The target is a DUF4176 domain-containing protein from Pseudobutyrivibrio.

Target sequence: MENKKWLPLGSVVILDGGIQKLMIVSRGMVIPIRGKEYMFEYGGCVYPQGLVSDRVFYFNEEDIQEVVFKGFADVDDERMEKNLNKWIAEKNIERGKVKLLKGKEQ

Starting binder, a 72-residue minibinder: SNRNQLAVYIDEDETEEELFEEVKEDLKEMGFTDDEAKLIFNAIMKIMEEHGAKLLIVPKQDAKEILKKARQ

Modelled complex:
Amino acid sequence: MENKKWLPLGSVVILDGGIQKLMIVSRGMVIPIRGKEYMFEYGGCVYPQGLVSDRVFYFNEEDIQEVVFKGFADVDDERMEKNLNKWIAEKNIERGKVKLLKGKEQ
Amino acid sequence: SNRNQLAVYIDEDETEEELFEEVKEDLKEMGFTDDEAKLIFNAIMKIMEEHGAKLLIVPKQDAKEILKKARQ
């Protein structure tokens, strides 16, 4: 059983290689990309603008360079965190960082 | 045709040219020309670099605004 500790919604982060802040607004998303499904742990919008354009960046914990602010979390977040960990443990969906070498798949 | 959002996923095993060809076809389905798609793609790559993101979801209306800014 995987016991990942999730950043709460409203957390503000800076990703590795980036300089701009993102605010976490979704967790545990499956995104279809060219006929395949990829799992991303977090979705973020630009900070401080928010979802003005509905532009969303998707990333995983290992992509995070810095947690600038850890968002609000209570017992409701604890319950959601348990559900997210259960969901990850039950899925066979490829994570977004896993590389598939085109032309090598048979 | 009926595409309402673009997903741009940076795969380390693809060249930027290969990624552009895939994204261009998606942008054409959203109603952009080849020249417009190039401008939008270049702006998106800069946005993704500034944030360090490997996946960005861009709604059609946001793509229109990106294009508008790129022409200024």
């Amino acid at each position: 059983m995987e016991n990942k500790k999730w950043l709460p919604l409203g957390s503000v982060v800076i990703l590795d290689g980036g300089i701009q802040k993102l605010m976490i607004v979704s967790r545990g998303m499956v995104i279809p990309i060219r006929g395949k499904e990829y799992m991303f742990e977090y979705g973020g919008c630009v900070y401080p603008q928010g979802l003005v354009s509905d532009r969303v960046f998707y990333f995983n914990e290992e992509d995070i360079q810095e947690v600038v602010f850890k968002g609000f979390a209570d017992v409701d977040d604890e319950r959601m965190e348990k559900n997210l960990n259960k969901w990850i443990a039950e899925k066979n969906i490829e994570r977004g960082k896993v590389k598939l070498l085109k032309g090598k798949e048979q | 045709s009926n595409r309402n959002q673009l997903a741009v996923y940076i795969d380390e095993d693809e060249t930027e040219e290969e990624l552009f060809e895939e994204v261009k076809e998606d942008l054409k389905e959203m109603g952009f020309t080849d020249d417009e798609a190039k401008l939008i793609f270049n702006a998106i790559m800069k946005i993704m670099e500034e944030h360090g993101a490997k996946l960005l979801i861009v709604p059609k209306q946001d793509a229109k605004e990106i294009l508008k800014k790129a022409r200024q």

Every gain, loss or lack of change described below is a computational estimate, as are the structures themselves; nothing here was measured.

The first candidate carried E12S/L55G. In the binder, E12 sat in a loop without a steady target contact. L55, on the second strand, packed on target I31, I33, F40 and Y58 and shared a backbone-backbone H-bond with Y58. The modelled interface improved, and both mutations entered the working design. G55 kept the backbone H-bond but gave up the side-chain packing, while the pose shifted and binder E14 formed a salt bridge with target R34. That new charge pairing may have helped repay the lost packing, though the two mutations were not separated.

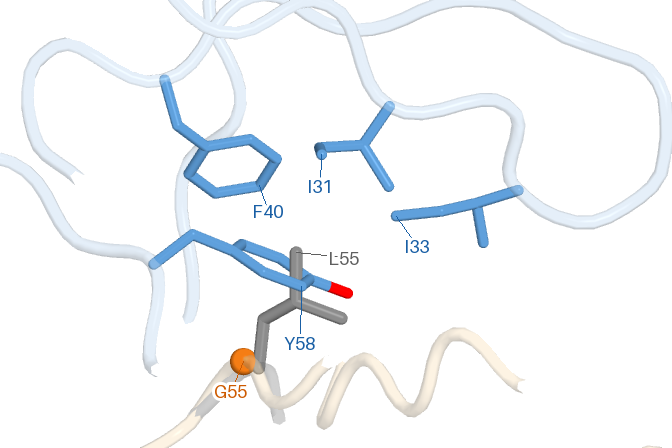
Close-up of L55G near target I31, I33, F40 and Y58, with the old side chain in gray, the new one in orange and the target's residues in blue. Here and below, any dashes link polar atoms that lie close in one sampled model; the discussion ignores those that don't recur across predictions.

Next came A7E/V8I/H51Y. On the binder's first strand, A7 lay lightly against target I31, P32 and Y58, and V8 made a backbone H-bond to Y58. H51, on the second helix, packed on target Q20, L22, V46 and F57. This candidate ranked higher, so all three mutations were carried forward. E7 now packed on I31 and P32, I8 kept its backbone H-bond, and Y51 covered the same four residues as H51. Tyrosine's larger aromatic ring probably suits that mostly hydrophobic patch, but the gain belongs to the set.

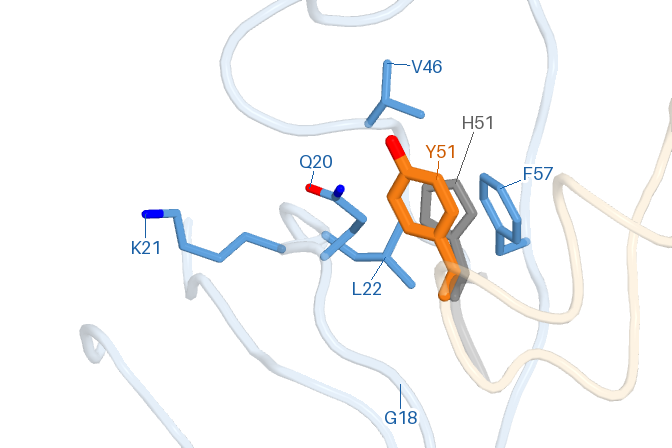
Close-up of H51Y beside target Q20, L22, V46 and F57.

The following candidate tested Y9K/A53S/I57V. Y9, on the first strand, packed on target I33, F40, Y58 and L100. A53, in a loop, touched F57. I57, on the second strand, packed on I31, V56 and Y58 and paired backbone to backbone with V56. Computed binding went down sharply, and the working design was left alone. The model settled on no reliable placement, so the new contacts cannot be read. Putting a lysine's charge where an aromatic ring had met hydrophobic residues is a plausible cause, but not an isolated one.

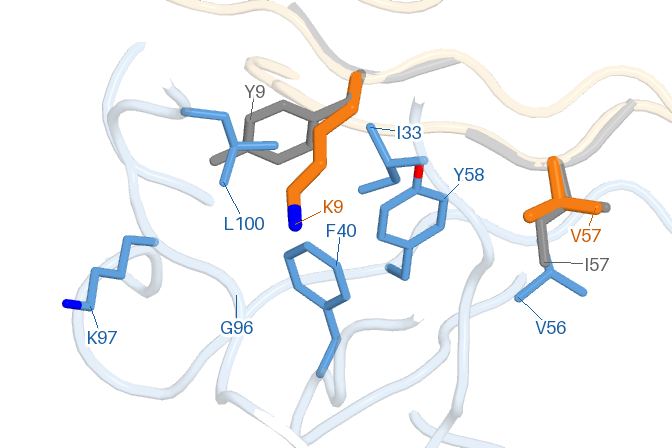
Close-up of Y9K and I57V, laid onto the earlier design's pose, near target I33, F40, V56, Y58 and L100.

I8V/G55L then put leucine back at position 55 and valine at position 8. In the working design, I8 and G55 each made a backbone H-bond with target Y58, and G55 had no side chain to pack. The modelled interaction got weaker, and neither mutation was kept. L55 regained I31, I33, F40 and Y58, yet E7 lost its packing on I31 and P32, and Y9 lost F40. Perhaps the bulk at position 55 came at its neighbors' expense.

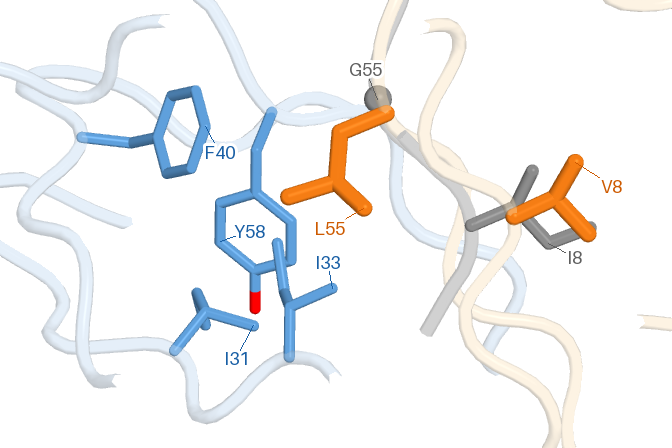
Close-up of G55L and I8V near target I31, I33, F40 and Y58.

S12A/E14P/I57K changed two loop residues and one strand residue. S12 had no steady contact, E14 held its salt bridge with target R34, and I57 packed on I31, V56 and Y58. The combination was predicted to be harmful, and the working design stood. P14 lost the salt bridge. K57 kept its backbone pairing with V56 and its packing on V56 and Y58, but lost I31. Lysine's charge is a poor match for a hydrophobic residue such as I31, although the lost salt bridge could matter as much.

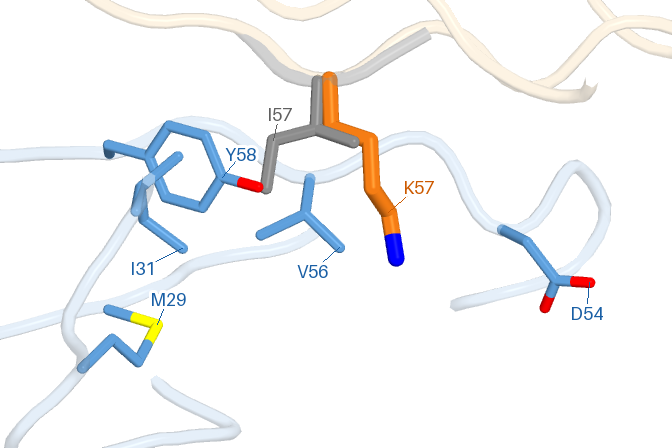
Close-up of I57K near target M29, I31, V56 and Y58.

Would polar groups serve better along this face? I47D/I57Q replaced two isoleucines: I47, on the second helix, which packed on target F57, and I57, with the contacts just described. The modelled interface deteriorated badly, and both mutations were dropped. D47 gained a salt bridge with target R55 but lost F57, while Q57 kept only Y58 and the backbone pairing. Binder D62 also lost its own salt bridge with R55. The likeliest reading is that polar side chains replaced useful hydrophobic contact.

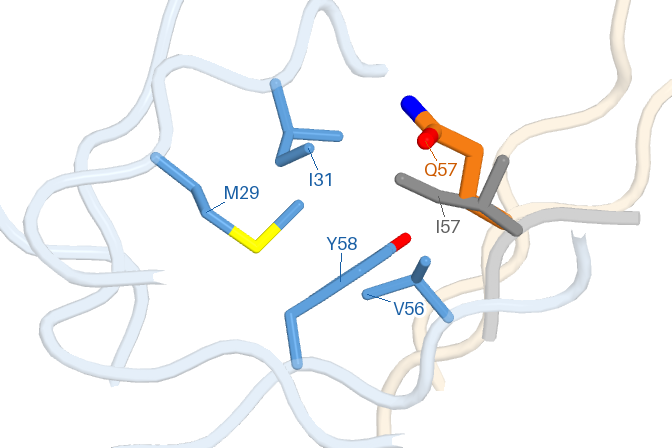
Close-up of I57Q near target M29, I31, V56 and Y58.

I8V/Y51F was a subtler pair. I8 contributed a backbone H-bond to target Y58, and Y51 packed on Q20, L22, V46 and F57. Together the mutations were predicted to be harmless, with no meaningful change, and the working design remained as it was. Both residues kept all their listed contacts. Since phenylalanine lacks tyrosine's hydroxyl but keeps the ring, the ring is probably what counts at position 51.

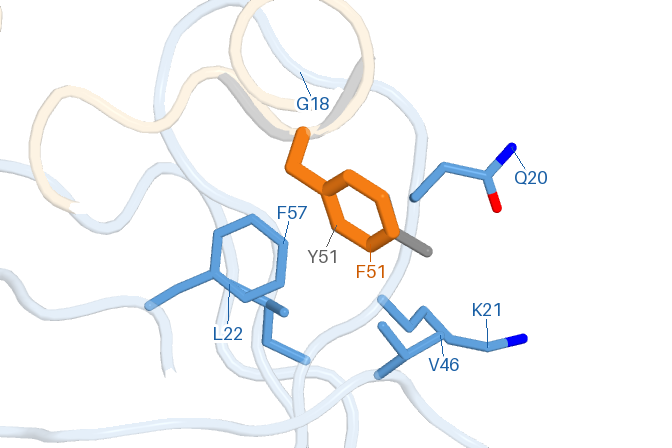
Close-up of Y51F beside target Q20, L22, V46 and F57.

E14L/K54F/P59F added hydrophobic bulk at three places. E14 held the salt bridge with target R34, K54 sat in a loop without a steady contact, and P59, on the second strand, packed on D54. This candidate ranked far lower and was set aside. L14 only grazed R34, F54 lay lightly against K99, and F59 still packed on D54, while Y9 lost L100. Leucine cannot answer arginine's positive charge, which may explain part of the drop.

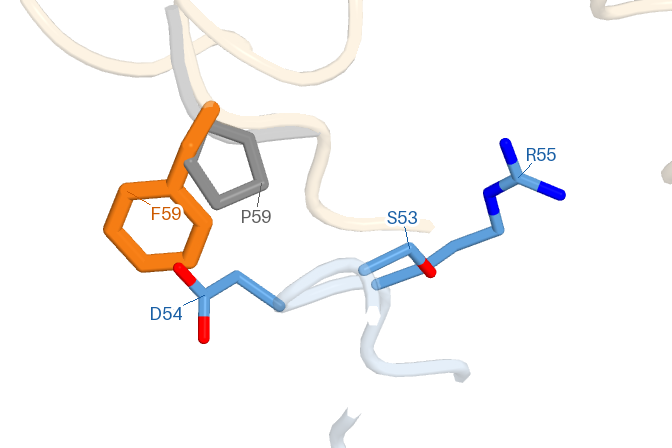
Close-up of P59F near target S53, D54 and R55.

E7D/E50P/L56Y came next. E7 packed on target I31 and P32. E50, on the second helix, packed on Q20 and had a backbone-backbone H-bond with I19. L56, on the second strand, packed on R55 and F57. Computed binding fell a long way, so the working design did not change. D7, one carbon shorter, lost P32, but P50 kept backbone pairing and Y56 even added V56. These contacts do not account for so large a loss.

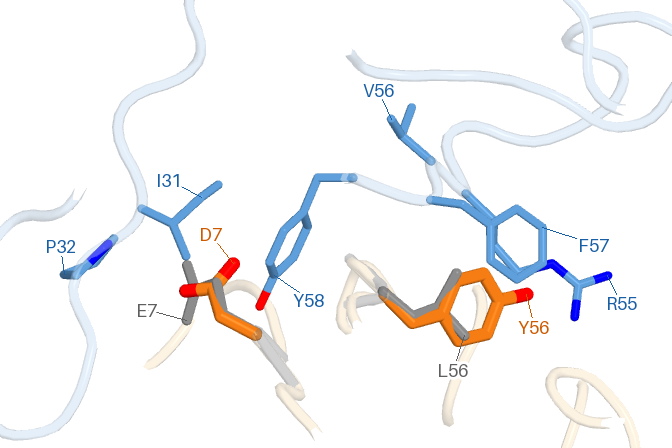
Close-up of L56Y and E7D near target I31, P32, R55, V56 and F57.

Y9F/I57P returned to two strand positions. Y9 packed on target I33, F40, Y58 and L100; I57 packed on I31, V56 and Y58 and paired its backbone with V56. The result was much worse, and neither mutation was adopted. The binder had no dependable modelled position, so its contacts are unknown. Proline lacks the backbone N–H that other residues have, which could upset the strand pairing, but the loss of Y9's hydroxyl cannot be excluded.

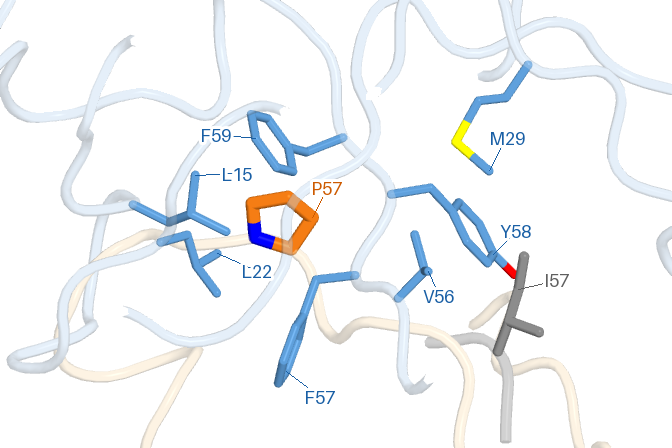
Close-up of I57P, laid onto the earlier design's pose, near target V56, F57 and Y58.

I47F/L56I exchanged one hydrophobic residue for another at two sites. I47 packed on target F57, and L56 on R55 and F57. The modelled interaction became weaker, so the old pair stayed. F47 actually touched more, adding V46 and R55, and I56 kept both of its partners. Y9, however, lost L100. The contacts give no clear explanation, and a longer contact list did not mean a better prediction.

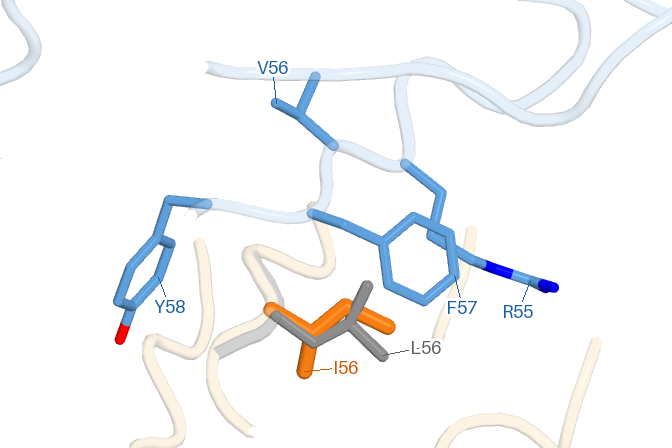
Close-up of L56I near target R55, V56, F57 and Y58.

D11Q/E18T/G55L mixed loop, helix and strand. D11 made a salt bridge with target R34, E18 had no steady contact, and G55 held its backbone H-bond with Y58. The set was predicted to be strongly harmful and went no further. No trustworthy pose emerged. Glutamine is uncharged and cannot replace D11's salt bridge, but L55 had already appeared in a weaker candidate, so the blame is shared.

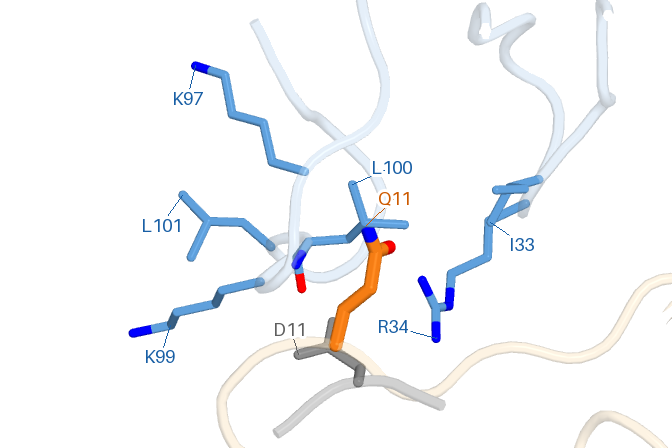
Close-up of D11Q, laid onto the earlier design's pose, near target I33, R34, K97 and L100.

E7D/Y51F/L56F again touched three contact residues: E7 on target I31 and P32, Y51 on Q20, L22, V46 and F57, and L56 on R55 and F57. The modelled interface deteriorated severely, and the working design was retained. F51 kept all its contacts and F56 added V56, but D7 lost P32 and Y9 lost L100. As Y51F had been harmless alongside I8V, suspicion falls on the other two mutations, or on the combination.

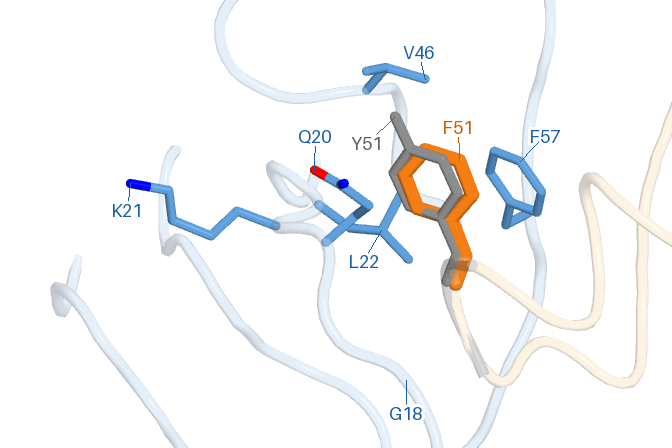
Close-up of Y51F beside target Q20, L22, V46 and F57.

With E22R/K54N/I57L, the first helix came into play. E22 made a salt bridge with target R34, K54 had no steady contact, and I57 packed on I31, V56 and Y58. The candidate ranked lower, and its mutations were discarded. R22 packed on R34 but set like charges close together, a probable cost. L57 kept its backbone pairing and Y58, losing I31 and V56.

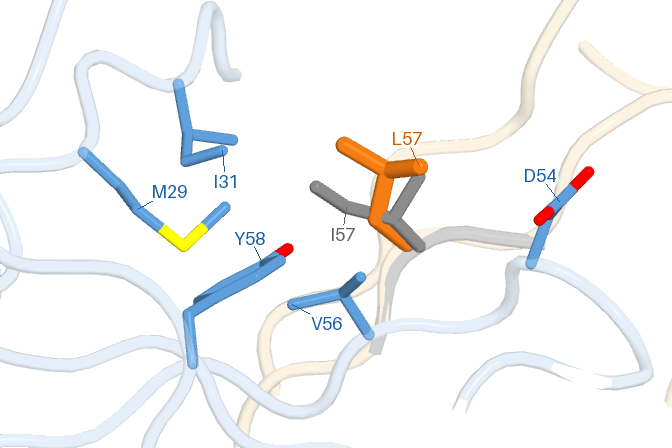
Close-up of I57L near target M29, I31, V56 and Y58.

E22S/K54E altered the same helix and loop positions, removing E22's partnership with target R34 and reversing the charge at the contact-free K54. Computed binding dropped steeply, leaving the working design in place. The binder could not be placed with confidence. Serine carries no charge to pair with R34, which is a reasonable suspicion, though K54E may have contributed.

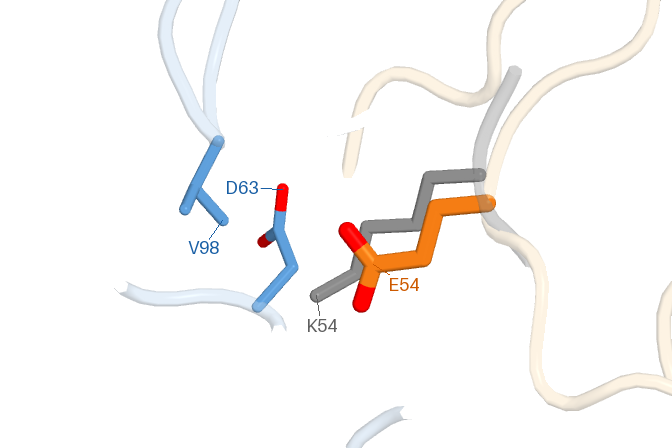
Close-up of K54E, laid onto the earlier design's pose, near target D63 and V98.

Y51H/G55Q restored the original histidine at position 51, where Y51 packed on target Q20, L22, V46 and F57, and gave position 55 a polar side chain in place of the glycine paired with Y58. It ranked far lower, and both changes were rejected. The model offered no firm pose. Glutamine's added size at position 55 may be a problem, but H51 came with it.

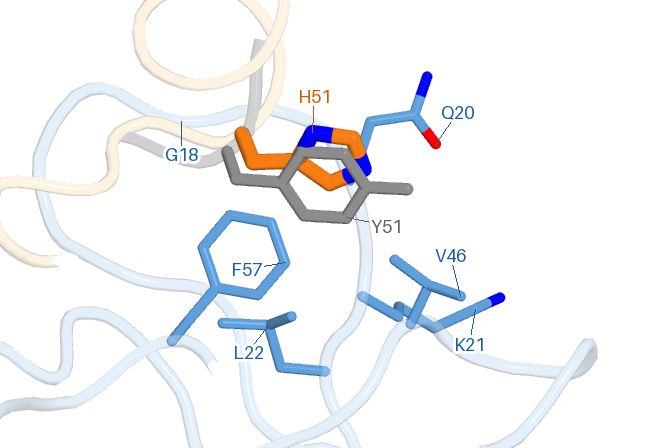
Close-up of Y51H, laid onto the earlier design's pose, near target Q20, L22, V46 and F57.

D13E/E50R/K54Q included two loop residues, D13 and K54, without steady contacts. E50 packed on target Q20 and paired backbone to backbone with I19. The prediction was much poorer, and nothing was carried forward. Again, no pose could be relied upon. E50R, which reverses a charge at the only contacting position of the three, is the natural suspect, not a proven cause.

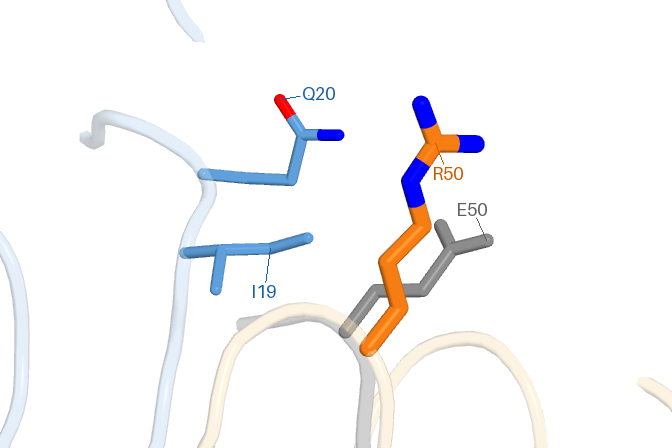
Close-up of E50R, laid onto the earlier design's pose, near target I19 and Q20.

Y51H/G55F paired the same histidine with a large aromatic residue at position 55, again replacing Y51's four-residue contact and the glycine beside Y58. The modelled interface worsened greatly, and the working design stayed put. The binder took up a different pose: H51 met only I19, while F55 packed on L15, G17, G18 and F57. Phenylalanine's bulk may have been incompatible with the earlier arrangement.

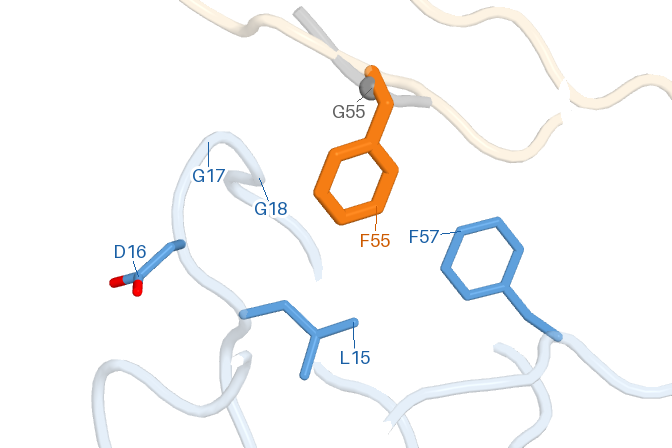
Close-up of G55F near target L15, G17, G18 and F57, with the old binder laid onto the new pose.

The best design overall was therefore the one with A7E/V8I/E12S/H51Y/L55G relative to the start, and it was predicted to be far better than that start.

Final binder: SNRNQLEIYIDSDETEEELFEEVKEDLKEMGFTDDEAKLIFNAIMKIMEEYGAKGLIVPKQDAKEILKKARQ

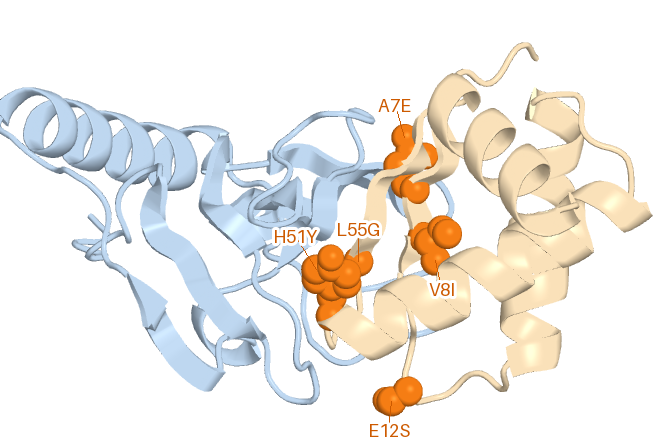
The whole final complex, with the target in pale blue, the binder in pale orange and the side chains that differ from the start as orange spheres.

What do the predictions favor against this target? Along its strands, hydrophobic and aromatic residues want matching partners. Binder Y9 covers I33, F40, Y58 and L100, and both replacements, lysine and phenylalanine, came in failed sets. Y51 covers Q20, L22, V46 and F57; an aromatic ring seems to be the need, since phenylalanine was tolerated once. I47 and L56 meet F57, and I57 meets I31, V56 and Y58. No substitute at these three positions ranked higher, whether polar or hydrophobic, though each was tested alongside other mutations.

Position 55 favors glycine, which pairs through its backbone with Y58. Leucine, glutamine and phenylalanine there all accompanied losses, and because I8V was harmless elsewhere, leucine is the likelier culprit in its pairing with I8V.

Target R34 calls for negative charge, supplied by D11, E14 and E22, while D62 does the same for R55. Neutral or positive replacements near R34 never helped. E7 and E50 are also best left alone on present evidence, and even K54, without a steady contact, gained nothing from change. Avoid charge against the hydrophobic strands, positive charge beside R34 and bulk at position 55, and do not take extra contacts alone as a sign of better binding.